# An Antibody Interface with the UPF0223 Protein

An isoleucine at the start of a helix stands out in this site on the UPF0223 protein from Bacillota, because both chains of the starting antibody Fv pack against it. An aspartate follows it, and a proline-containing loop leads up to it.

Target sequence: MYDYPLDPSWSIDEITTVIALYNAVEKAYEGGIARHEFMNAYRAFTAIVDSQAMQKQLDRAFEKASSYSIYKVFKEAQKGVEWIQL

Starting design: VH: DVQLQESGPGLVKPSQSLSLTCTVTGYSITSGNFWNWIRQFPGNELEWMGYILNEEIIQYNPSLKSRISITRDTSKNQFFLQLNPVTTEDTATYYCARNGIEKGNIDYWGQGTLVTVSA VL: DIKMTQSPSLMSASPGEKVTMTCSASSSISNVYWYQQKPRSSPKPWIYLTSNLASGVPARFSGSGSGTSYSLTISSMEAEDAATYYCQQTSSSTPTFGAGTKLEIK

Here is the predicted structure of the unmutated complex.
């Protein structure tokens, strides 16, 4: 859990939900993740961060910290593949 | 094998500062969990006081935010509570506690330390 | 702040009776957490994410609910279940606890 971009104003539940998305993105790059598992985490994330501008800010900050892109994993999920691996 | 242990004075005078230390063994406090202070009043009511995740992410109960500070020393694997000033209404048993990231519950509690605020 | 109201504040049950206690939130929350506390002891994690039993919790315990209404149920009371049970929410930026339900054995 390395320098994850987090908002200090979030509740415990919100922070844990956002970290679950970050972990799902890491799985997609590091060994793969089921499409439905990633999409469940992604939907929960966008329900918390419902501004597209803020979603892009977090994606860029997360990519700077981890080298992984939330957006690229989401694009793979949109292709309809059942197993996402980058 | 994770243990949390509170330490500090058990008696504090009104208008002074309450300072407590939580010593954590068996787990590093730098590993993404929420490190809380929770107190229990003589009538058994529980109050969440605040947590530290890291130096950038600290939350306090709004009822306490003018009086509370939570900090940590990662080299000693400890985190701290300061409450200043105190009144007799701050008499309580003080717990340090860990929230796990995955399950979201408070999975480890210290044994608690009674702090009495009395003239 | 989201206020958590537990009911009843005190109840008794004979061995073998079904026990149900409730926890109400002043506004909608995602989940509730339950803790068991016995005299002179720290609270122990009991139920997490509304319905999941913490490690070591007997299967006679269950949790349920959604929105603003949650409950803890013991299918068959045992003497060791006598304790105070607290519910908690972490959906808002200020986690809050209920005042507790004290459960006694008859």
């Amino acid at each position: 859990m390395y320098d994850y971009p987090l908002d200090p104003s979030w509740s415990i539940d919100e922070i844990t939900t956002v970290i679950a998305l970050y972990n799902a993105v890491e799985k997609a790059y590091e060994g793969g993740i089921a499409r439905h598992e990633f999409m469940n985490a992604y939907r929960a994330f966008t329900a918390i961060v419902d501004s597209q501008a803020m979603q892009k800010q977090l994606d860029r900050a997360f990519e700077k910290a981890s080298s992984y892109s939330i957006y690229k994993v989401f694009k793979e999920a949109q292709k309809g593949v059942e197993w996402i691996q980058l | 094998d994770v243990q949390l242990q509170e330490s500090g004075p058990g008696l504090v005078k009104p208008s002074q500062s309450l300072s407590l230390t939580c010593t954590v063994t068996g787990y590093s406090i730098t590993s993404g969990n929420f490190w809380n202070w929770i107190r229990q009043f003589p009538g058994n009511e529980l109050e969440w006081m605040g947590y530290i995740l890291n130096e950038e992410i600290i939350q306090y109960n709004p009822s306490l935010k003018s009086r509370i500070s939570i900090t940590r020393d990662t080299s000693k694997n400890q985190f701290f509570l300061q409450l200043n000033p105190v009144t007799t209404e701050d008499t309580a048993t003080y717990y340090c506690a860990r929230n796990g990231i995955e399950k979201g519950n408070i999975d480890y509690w210290g044994q608690g330390t009674l702090v009495t605020v009395s003239a | 702040d989201i206020k958590m109201t537990q009911s009843p504040s005190l109840m008794s049950a004979s061995p073998g009776e079904k026990v149900t206690m409730t926890c109400s939130a002043s506004s909608s929350i995602s989940n509730v957490y339950w803790y068991q506390q016995k005299p002179r002891s720290s609270p122990k994690p009991w139920i997490y994410l509304t319905s999941n039993l913490a490690s070591g919790v007997p299967a006679r315990f269950s949790g349920s609910g959604s929105g603003t209404s949650y409950s803890l149920t013991i299918s068959s009371m045992e003497a060791e279940d006598a304790a105070t049970y607290y519910c908690q929410q972490t959906s808002s930026s200020t986690p809050t606890f209920g005042a507790g339900t004290k459960l006694e054995i008859k």

All structures and outcomes here are computed from predicted interfaces, not measured. Residues are numbered sequentially along each chain, without an antibody numbering scheme.

At the start, heavy-chain Phe34 and Tyr51 and light-chain Thr90 surround that isoleucine, target Ile12, while light-chain Thr90 and Ser91 hydrogen-bond to target Asp13. Each step modifies the incumbent, the best design so far.

## CDR-H1 and CDR-L3

Problem 1. Does heavy-chain Gly32→Leu gain or lose predicted affinity for the target?

Solution. It gains predicted affinity. Glycine at this CDR-H1 position only grazes target Met1, whereas leucine packs against target Tyr4 and Ile19. The benefit probably comes from covering hydrophobic surface that glycine, lacking a side chain, cannot reach. The variant becomes the incumbent.

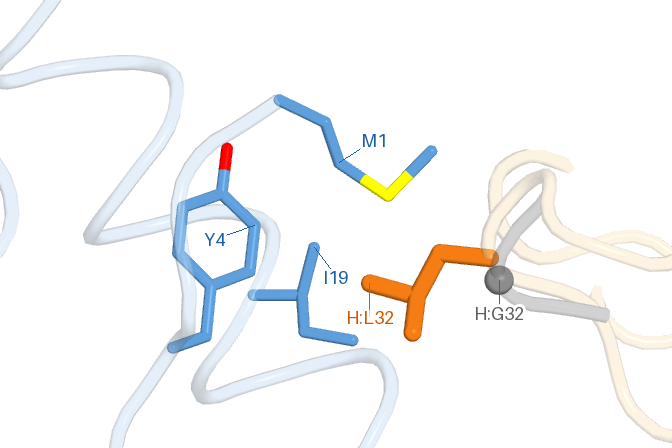
Heavy-chain Gly32→Leu, with the old residue in gray, the new in orange, and target Met1, Tyr4 and Ile19 in blue. Dashes in these pictures mark polar contacts in a single prediction; a bond that most other predictions lack is treated as absent in the text.

Problem 2. Would you classify heavy-chain Leu32→Phe / light-chain Ser91→Val as enhancing, reducing or neutral for modelled affinity?

Solution. Strongly reducing, in the model. Phenylalanine keeps target Tyr4 but misses Ile19. Valine, in CDR-L3, keeps the backbone hydrogen bond to target Ser11 but loses both of serine's bonds to Asp13. Heavy-chain Ile101 also leaves target Thr16. Either replacement could be responsible, and neither is kept.

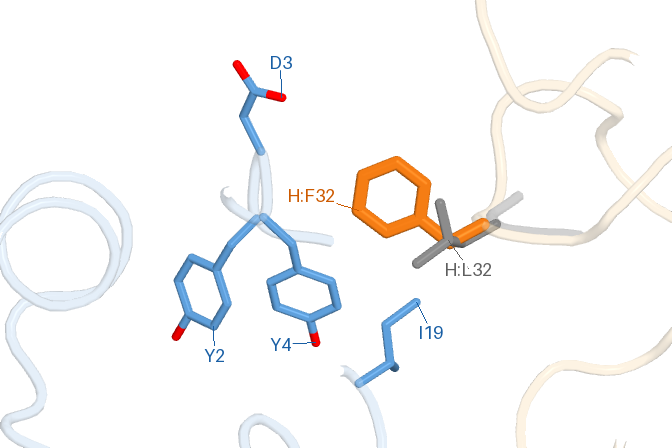
Heavy-chain Leu32→Phe with target Tyr2, Asp3, Tyr4 and Ile19.

## CDR-H2

Problem 3. Imagine the incumbent with only heavy-chain Gln59→Arg changed. How would its predicted affinity compare?

Solution. Predicted affinity is roughly unchanged. Both residues hydrogen-bond to the backbone of target Pro8, which suggests that either long donor serves and the added charge contributes little. Glutamine stays.

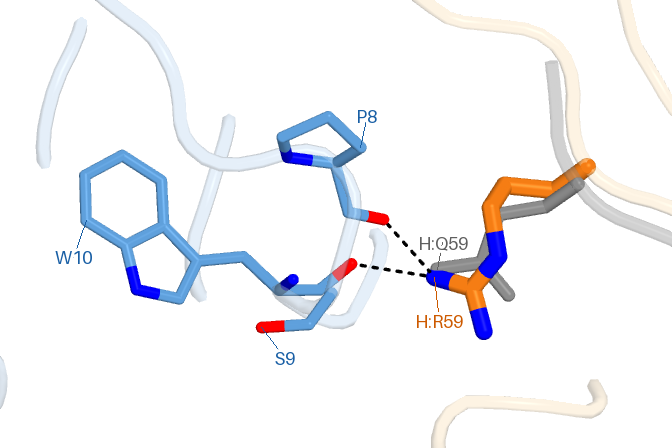
Heavy-chain Gln59→Arg with target Pro8, Ser9 and Trp10.

Problem 4. If you introduce heavy-chain Leu53→Phe / Glu55→Lys, does predicted binding go down?

Solution. No, it is predicted to go up. Leucine merely brushes target Leu6, while the larger phenylalanine packs against it. Neither glutamate nor lysine makes a lasting target contact. The gain comes although heavy-chain Leu32 loses target Ile19 and heavy-chain Ile101 loses target Thr16. The ring's packing is a plausible cause, but the charge reversal may also contribute. Both replacements enter the incumbent.

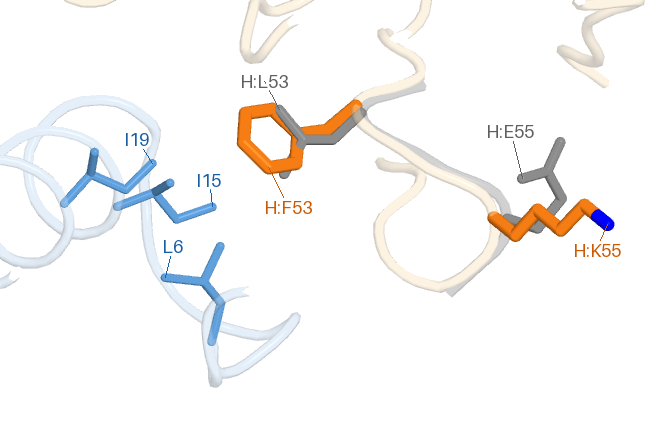
Heavy-chain Leu53→Phe / Glu55→Lys with target Leu6, Ile15 and Ile19.

Problem 5. Is heavy-chain Tyr51→Ile expected to gain or lose affinity?

Solution. It is expected to lose a great deal. Isoleucine still packs against target Ile12, and heavy-chain Gln59 even gains a hydrogen bond to the backbone of target Trp10, so the contacts do not explain the loss. Perhaps a flat ring fits here better than a branched chain. Tyrosine stays.

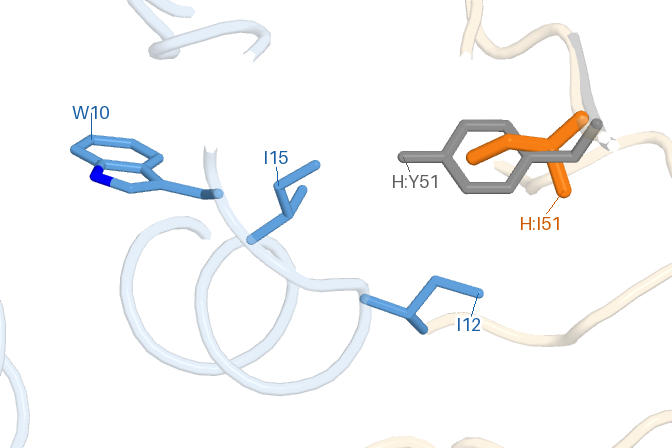
Heavy-chain Tyr51→Ile with target Trp10, Ile12 and Ile15.

## The loops facing the target helix

Problem 6. Is heavy-chain Asn99→Asp predicted to be affinity-enhancing, affinity-reducing or neutral?

Solution. Sharply affinity-reducing, by prediction. Both residues at this CDR-H3 position only skim target Ile12, so no changed contact accounts for it. A likely cost is holding a negative charge, partly shielded from water, beside a hydrophobic side chain. The incumbent stands.

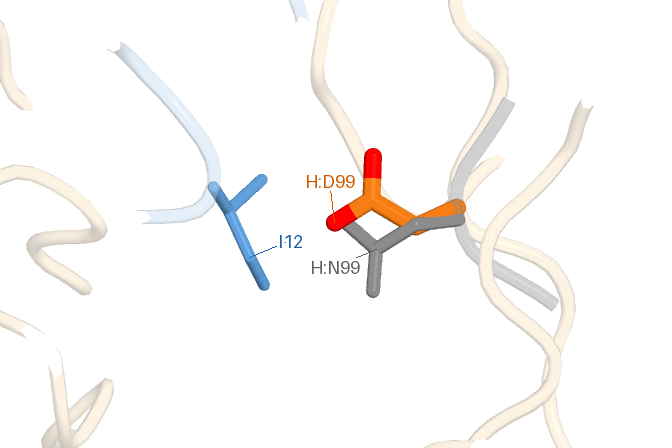
Heavy-chain Asn99→Asp with target Ile12.

Problem 7. Suppose a variant differs from the incumbent by heavy-chain Ile101→Leu / light-chain Tyr33→Arg. How does its computed affinity compare?

Solution. Computed affinity is lower. In CDR-H3, leucine preserves the packing against target Ile19. In CDR-L1, arginine forms a salt bridge with target Asp13, which tyrosine scarcely reaches. Meanwhile, heavy-chain Ile57 loses target Pro8. The salt bridge apparently fails to repay the pair's costs, and both replacements are dropped.

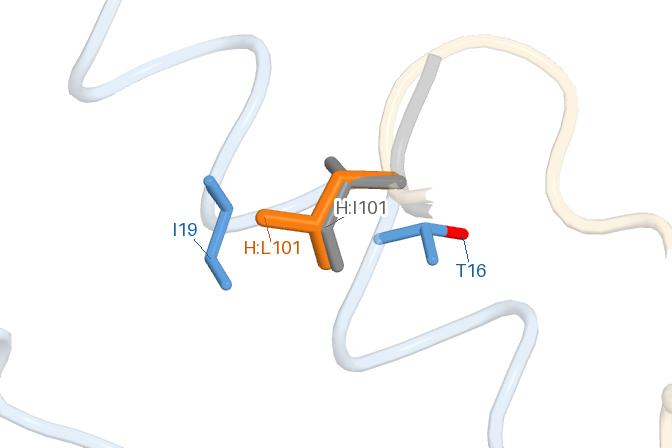
Heavy-chain Ile101→Leu with target Thr16 and Ile19.

Problem 8. With heavy-chain Ile101→Thr / light-chain Ser91→Gly, does modelled binding go down?

Solution. Yes, modelled binding drops steeply. The binder shifts its pose: threonine meets target Ile12 instead of Ile19, and heavy-chain Phe53 picks up target Ile15. Glycine loses serine's hydrogen bonds to target Ser11 and Asp13 and only grazes Asp7. Trimming side chains on both chains at once may loosen the original docking. Neither is kept.

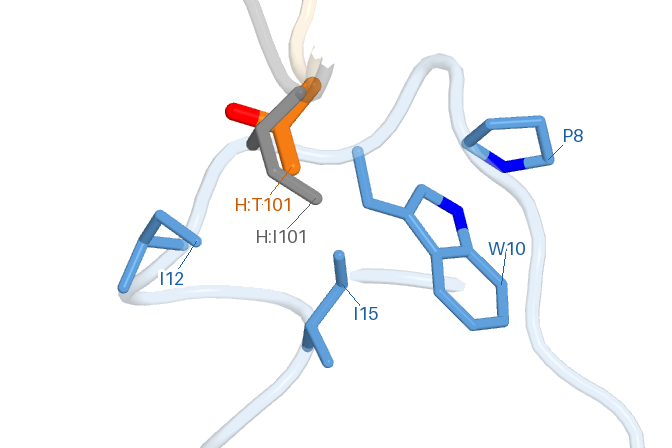
Heavy-chain Ile101→Thr, the old binder overlaid on the new pose, with target Pro8, Trp10, Ile12 and Ile15.

Problem 9. Does heavy-chain Phe34→Arg / light-chain Thr90→Asn gain or lose predicted affinity?

Solution. It loses predicted affinity heavily. Arginine, in CDR-H1, still lies against target Ile12 and Ile15, but brings charge to a nonpolar patch. Asparagine, in CDR-L3, keeps target Ile12 and the backbone bond to Asp13 while losing threonine's side-chain bond to that aspartate. Light-chain Tyr33 gains a hydrogen bond to target Asp13, and heavy-chain Ile57 loses target Leu6. Either replacement might cause the decline, and the incumbent stands.

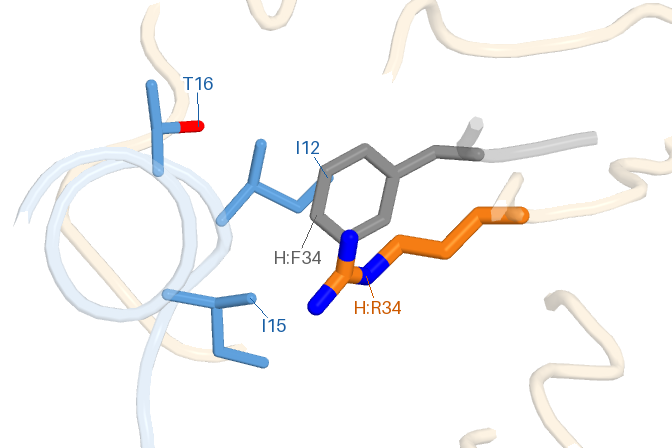
Heavy-chain Phe34→Arg with target Ile12, Ile15 and Thr16.

## The target loop and the aspartate

Problem 10. How would you classify heavy-chain Ile57→Leu / light-chain Ser91→Glu for computed affinity: enhancing, reducing or neutral?

Solution. It greatly reduces computed affinity. Leucine, in CDR-H2, retains target Leu6 and Pro8. Glutamate retains the backbone bonds to target Ser11 and Asp13, but puts a negative charge beside that aspartate, where serine offers a hydrogen bond. Light-chain Thr90 also loses target Ile12. Repulsion is a reasonable explanation, though this step does not isolate it. The pair is discarded.

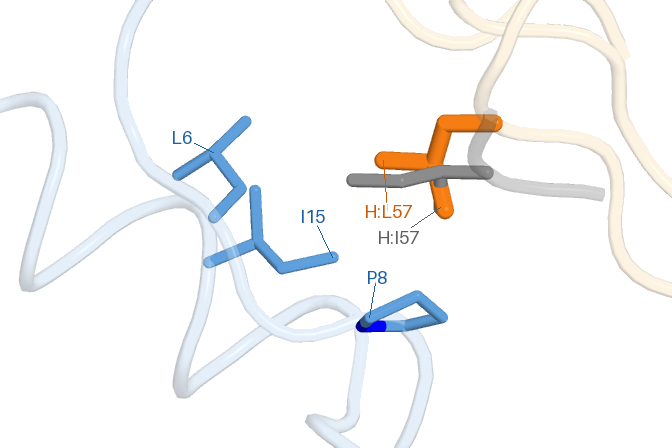
Heavy-chain Ile57→Leu with target Leu6, Pro8 and Ile15.

Problem 11. Imagine light-chain Ser91→Arg as the only difference from the incumbent. How would predicted affinity compare?

Solution. Predicted affinity is comparable. The backbone bonds to target Ser11 and Asp13 survive. Serine's side-chain hydrogen bond disappears, but arginine's long side chain rests against target Asp13 and Ile48, apparently an even trade. The incumbent keeps serine.

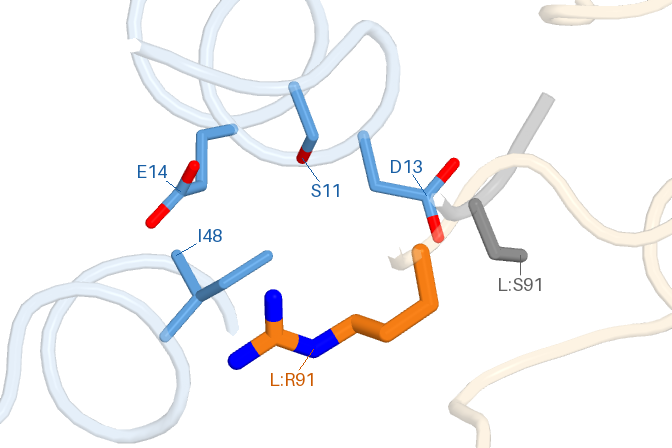
Light-chain Ser91→Arg with target Ser11, Asp13, Glu14 and Ile48.

Problem 12. If you introduce heavy-chain Ile57→Phe / Ile101→Tyr, does expected binding go down?

Solution. Yes, expected binding falls sharply. Phenylalanine adds target Asp7 and Ile15 to the existing Leu6 and Pro8 contacts. Tyrosine gives up target Ile19 and only brushes Thr16 and Asn23, although heavy-chain Leu32 regains target Ile19. One or both rings may be too bulky to fit well, despite the added contacts. Both isoleucines stay.

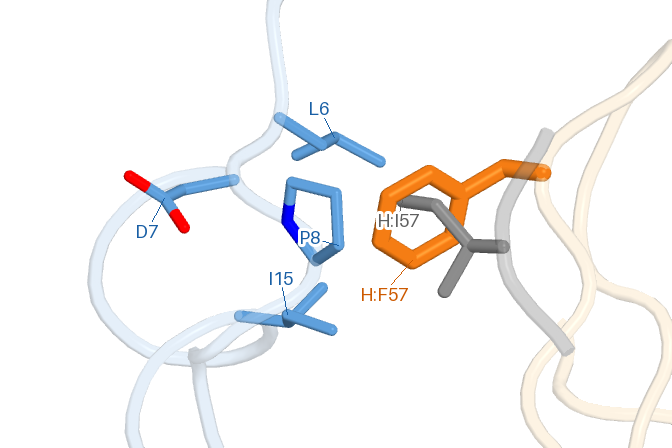
Heavy-chain Ile57→Phe with target Leu6, Asp7, Pro8 and Ile15.

Problem 13. Does heavy-chain Phe53→Tyr / light-chain Thr90→Ile gain or lose modelled affinity?

Solution. It loses modelled affinity. Tyrosine still packs against target Leu6. Isoleucine contacts target Ile12 and Asp13 and keeps the backbone bond, but has no hydroxyl to offer the aspartate. Light-chain Ser91 also loses its backbone bond to target Asp13. The thinner hydrogen-bond network may be the cause, though tyrosine cannot be cleared. Neither is kept.

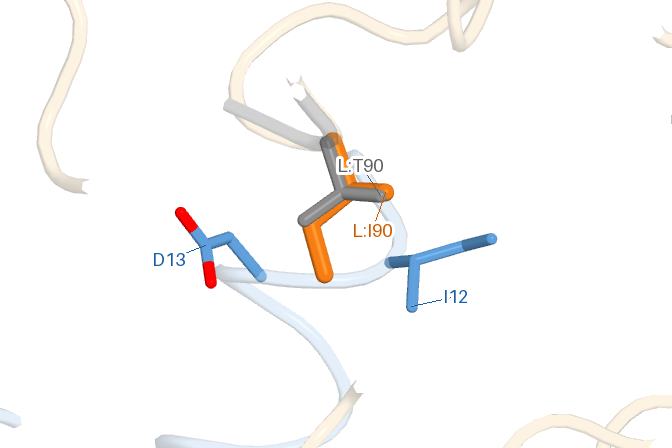
Light-chain Thr90→Ile with target Ile12 and Asp13.

## Target Ile12 and its surroundings

Problem 14. Is heavy-chain Phe34→Val / Tyr51→Lys predicted to enhance affinity, reduce it or be neutral?

Solution. It is predicted to reduce affinity severely. Both new residues touch target Ile12, but valine falls short of target Ile15, which heavy-chain Phe53 now contacts. Exchanging two rings for a small side chain and a charged one probably leaves a poorer hydrophobic enclosure. The incumbent stands.

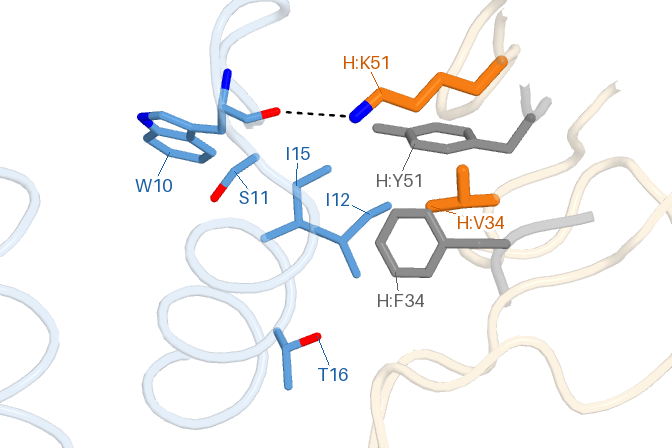
Heavy-chain Phe34→Val / Tyr51→Lys with target Trp10, Ser11, Ile12, Ile15 and Thr16.

Problem 15. Picture the incumbent with heavy-chain Asn99→Leu / light-chain Ser91→Arg. How would computed affinity compare?

Solution. Computed affinity is higher. Leucine packs against target Ile12, which asparagine hardly reaches, and heavy-chain Ile101 regains target Thr16. Arginine keeps the backbone bond to target Ser11 and trades the hydrogen bonds to Asp13 for packing against Asp13 and Ile48. Since arginine alone is neutral in step 11, leucine probably supplies the gain, though the two may cooperate. Both enter the incumbent.

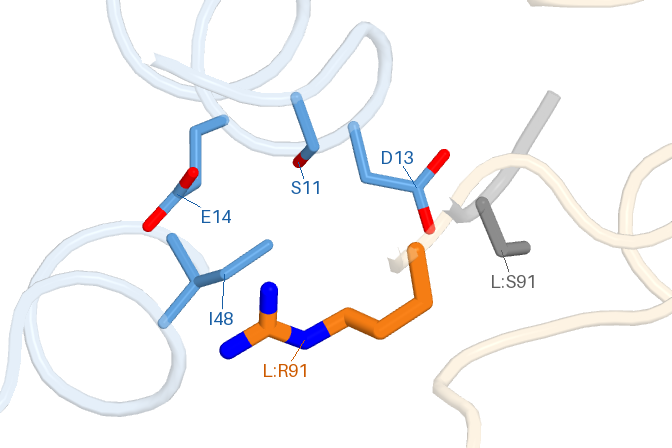
Light-chain Ser91→Arg with target Ser11, Asp13, Glu14 and Ile48.

Problem 16. If you introduce heavy-chain Tyr51→His, does predicted binding go down?

Solution. No, it is predicted to hold about steady. Histidine maintains the packing against target Ile12. Heavy-chain Phe53 and Ile57 gain target Ile15, heavy-chain Gln59 bonds to the backbone of target Trp10, and heavy-chain Phe34 loses target Thr16. Set beside the isoleucine and lysine variants, this suggests that a flat ring is what matters. Tyrosine stays.

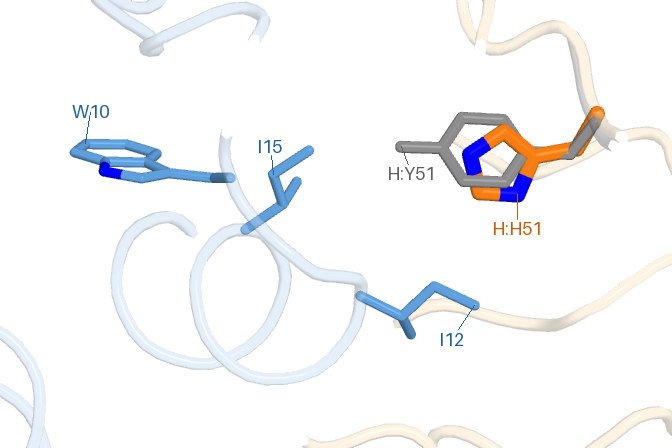
Heavy-chain Tyr51→His with target Trp10, Ile12 and Ile15.

Problem 17. Is heavy-chain Leu99→Asn / light-chain Ser30→Glu expected to gain or lose affinity?

Solution. It is expected to lose affinity. Asparagine again only skims target Ile12. In CDR-L1, glutamate brings a like charge near target Asp13, which serine just grazes. Heavy-chain Ile101 loses target Thr16 and light-chain Arg91 loses target Asp13, while heavy-chain Phe53 gains target Ile15. Lost packing and repulsion may both contribute. The pair is dropped.

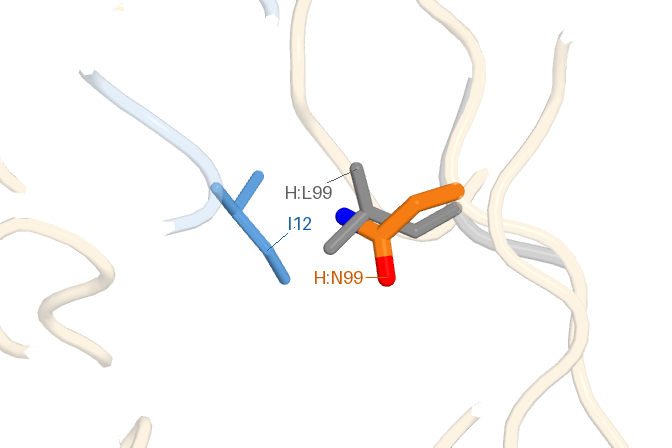
Heavy-chain Leu99→Asn with target Ile12.

Problem 18. Would you classify heavy-chain Ile57→Val / Ile101→Asp as enhancing, reducing or neutral for modelled affinity?

Solution. Strongly reducing, in the model. The shorter valine holds target Leu6 but loses Pro8. Aspartate loses target Thr16 and sets a charge against hydrophobic Ile19. Heavy-chain Phe53 gains target Ile19, but light-chain Arg91 leaves target Asp13 and Ile48. Reduced packing and a poorly placed charge are both plausible causes. The incumbent stands.

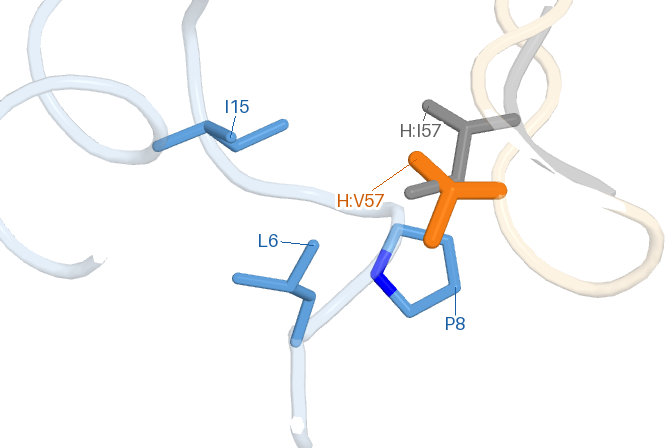
Heavy-chain Ile57→Val with target Leu6, Pro8 and Ile15.

## The whole interface

The best design overall comes from step 15 and carries heavy-chain Gly32→Leu / Leu53→Phe / Glu55→Lys / Asn99→Leu and light-chain Ser91→Arg. It is predicted to bind far better than the starting design, and its interface is modelled with confidence.

Final design: VH: DVQLQESGPGLVKPSQSLSLTCTVTGYSITSLNFWNWIRQFPGNELEWMGYIFNKEIIQYNPSLKSRISITRDTSKNQFFLQLNPVTTEDTATYYCARLGIEKGNIDYWGQGTLVTVSA VL: DIKMTQSPSLMSASPGEKVTMTCSASSSISNVYWYQQKPRSSPKPWIYLTSNLASGVPARFSGSGSGTSYSLTISSMEAEDAATYYCQQTRSSTPTFGAGTKLEIK

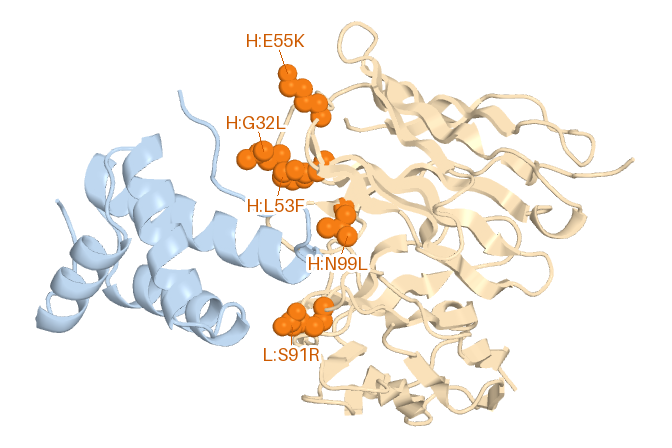
The final complex, with the target in pale blue, the binder in pale orange, and side chains that differ from the start as orange spheres.

The predictions favor a largely hydrophobic enclosure around target Ile12: heavy-chain Phe34, a flat ring such as tyrosine or histidine at heavy-chain 51, and leucine at heavy-chain 99. Farther out, they favor heavy-chain Leu32 against target Tyr4, heavy-chain Phe53 and Ile57 along target Leu6 and Pro8, and heavy-chain Ile101 against target Thr16 and Ile19. A long hydrogen-bond donor, glutamine or arginine, suits heavy-chain 59.

At target Asp13, the predictions favor light-chain Thr90, which bonds through both backbone and hydroxyl, and either serine or arginine at light-chain 91, whose backbone holds target Ser11.

They disfavor charged side chains against the hydrophobic face of the helix, acidic residues near target Asp13, loss of the rings beside target Ile12, and substitutes for the isoleucines at heavy-chain 57 and 101. The warnings against isoleucine at heavy-chain 51 and aspartate at heavy-chain 99 are the firmest, because they come from single replacements, while the others rest on pairs.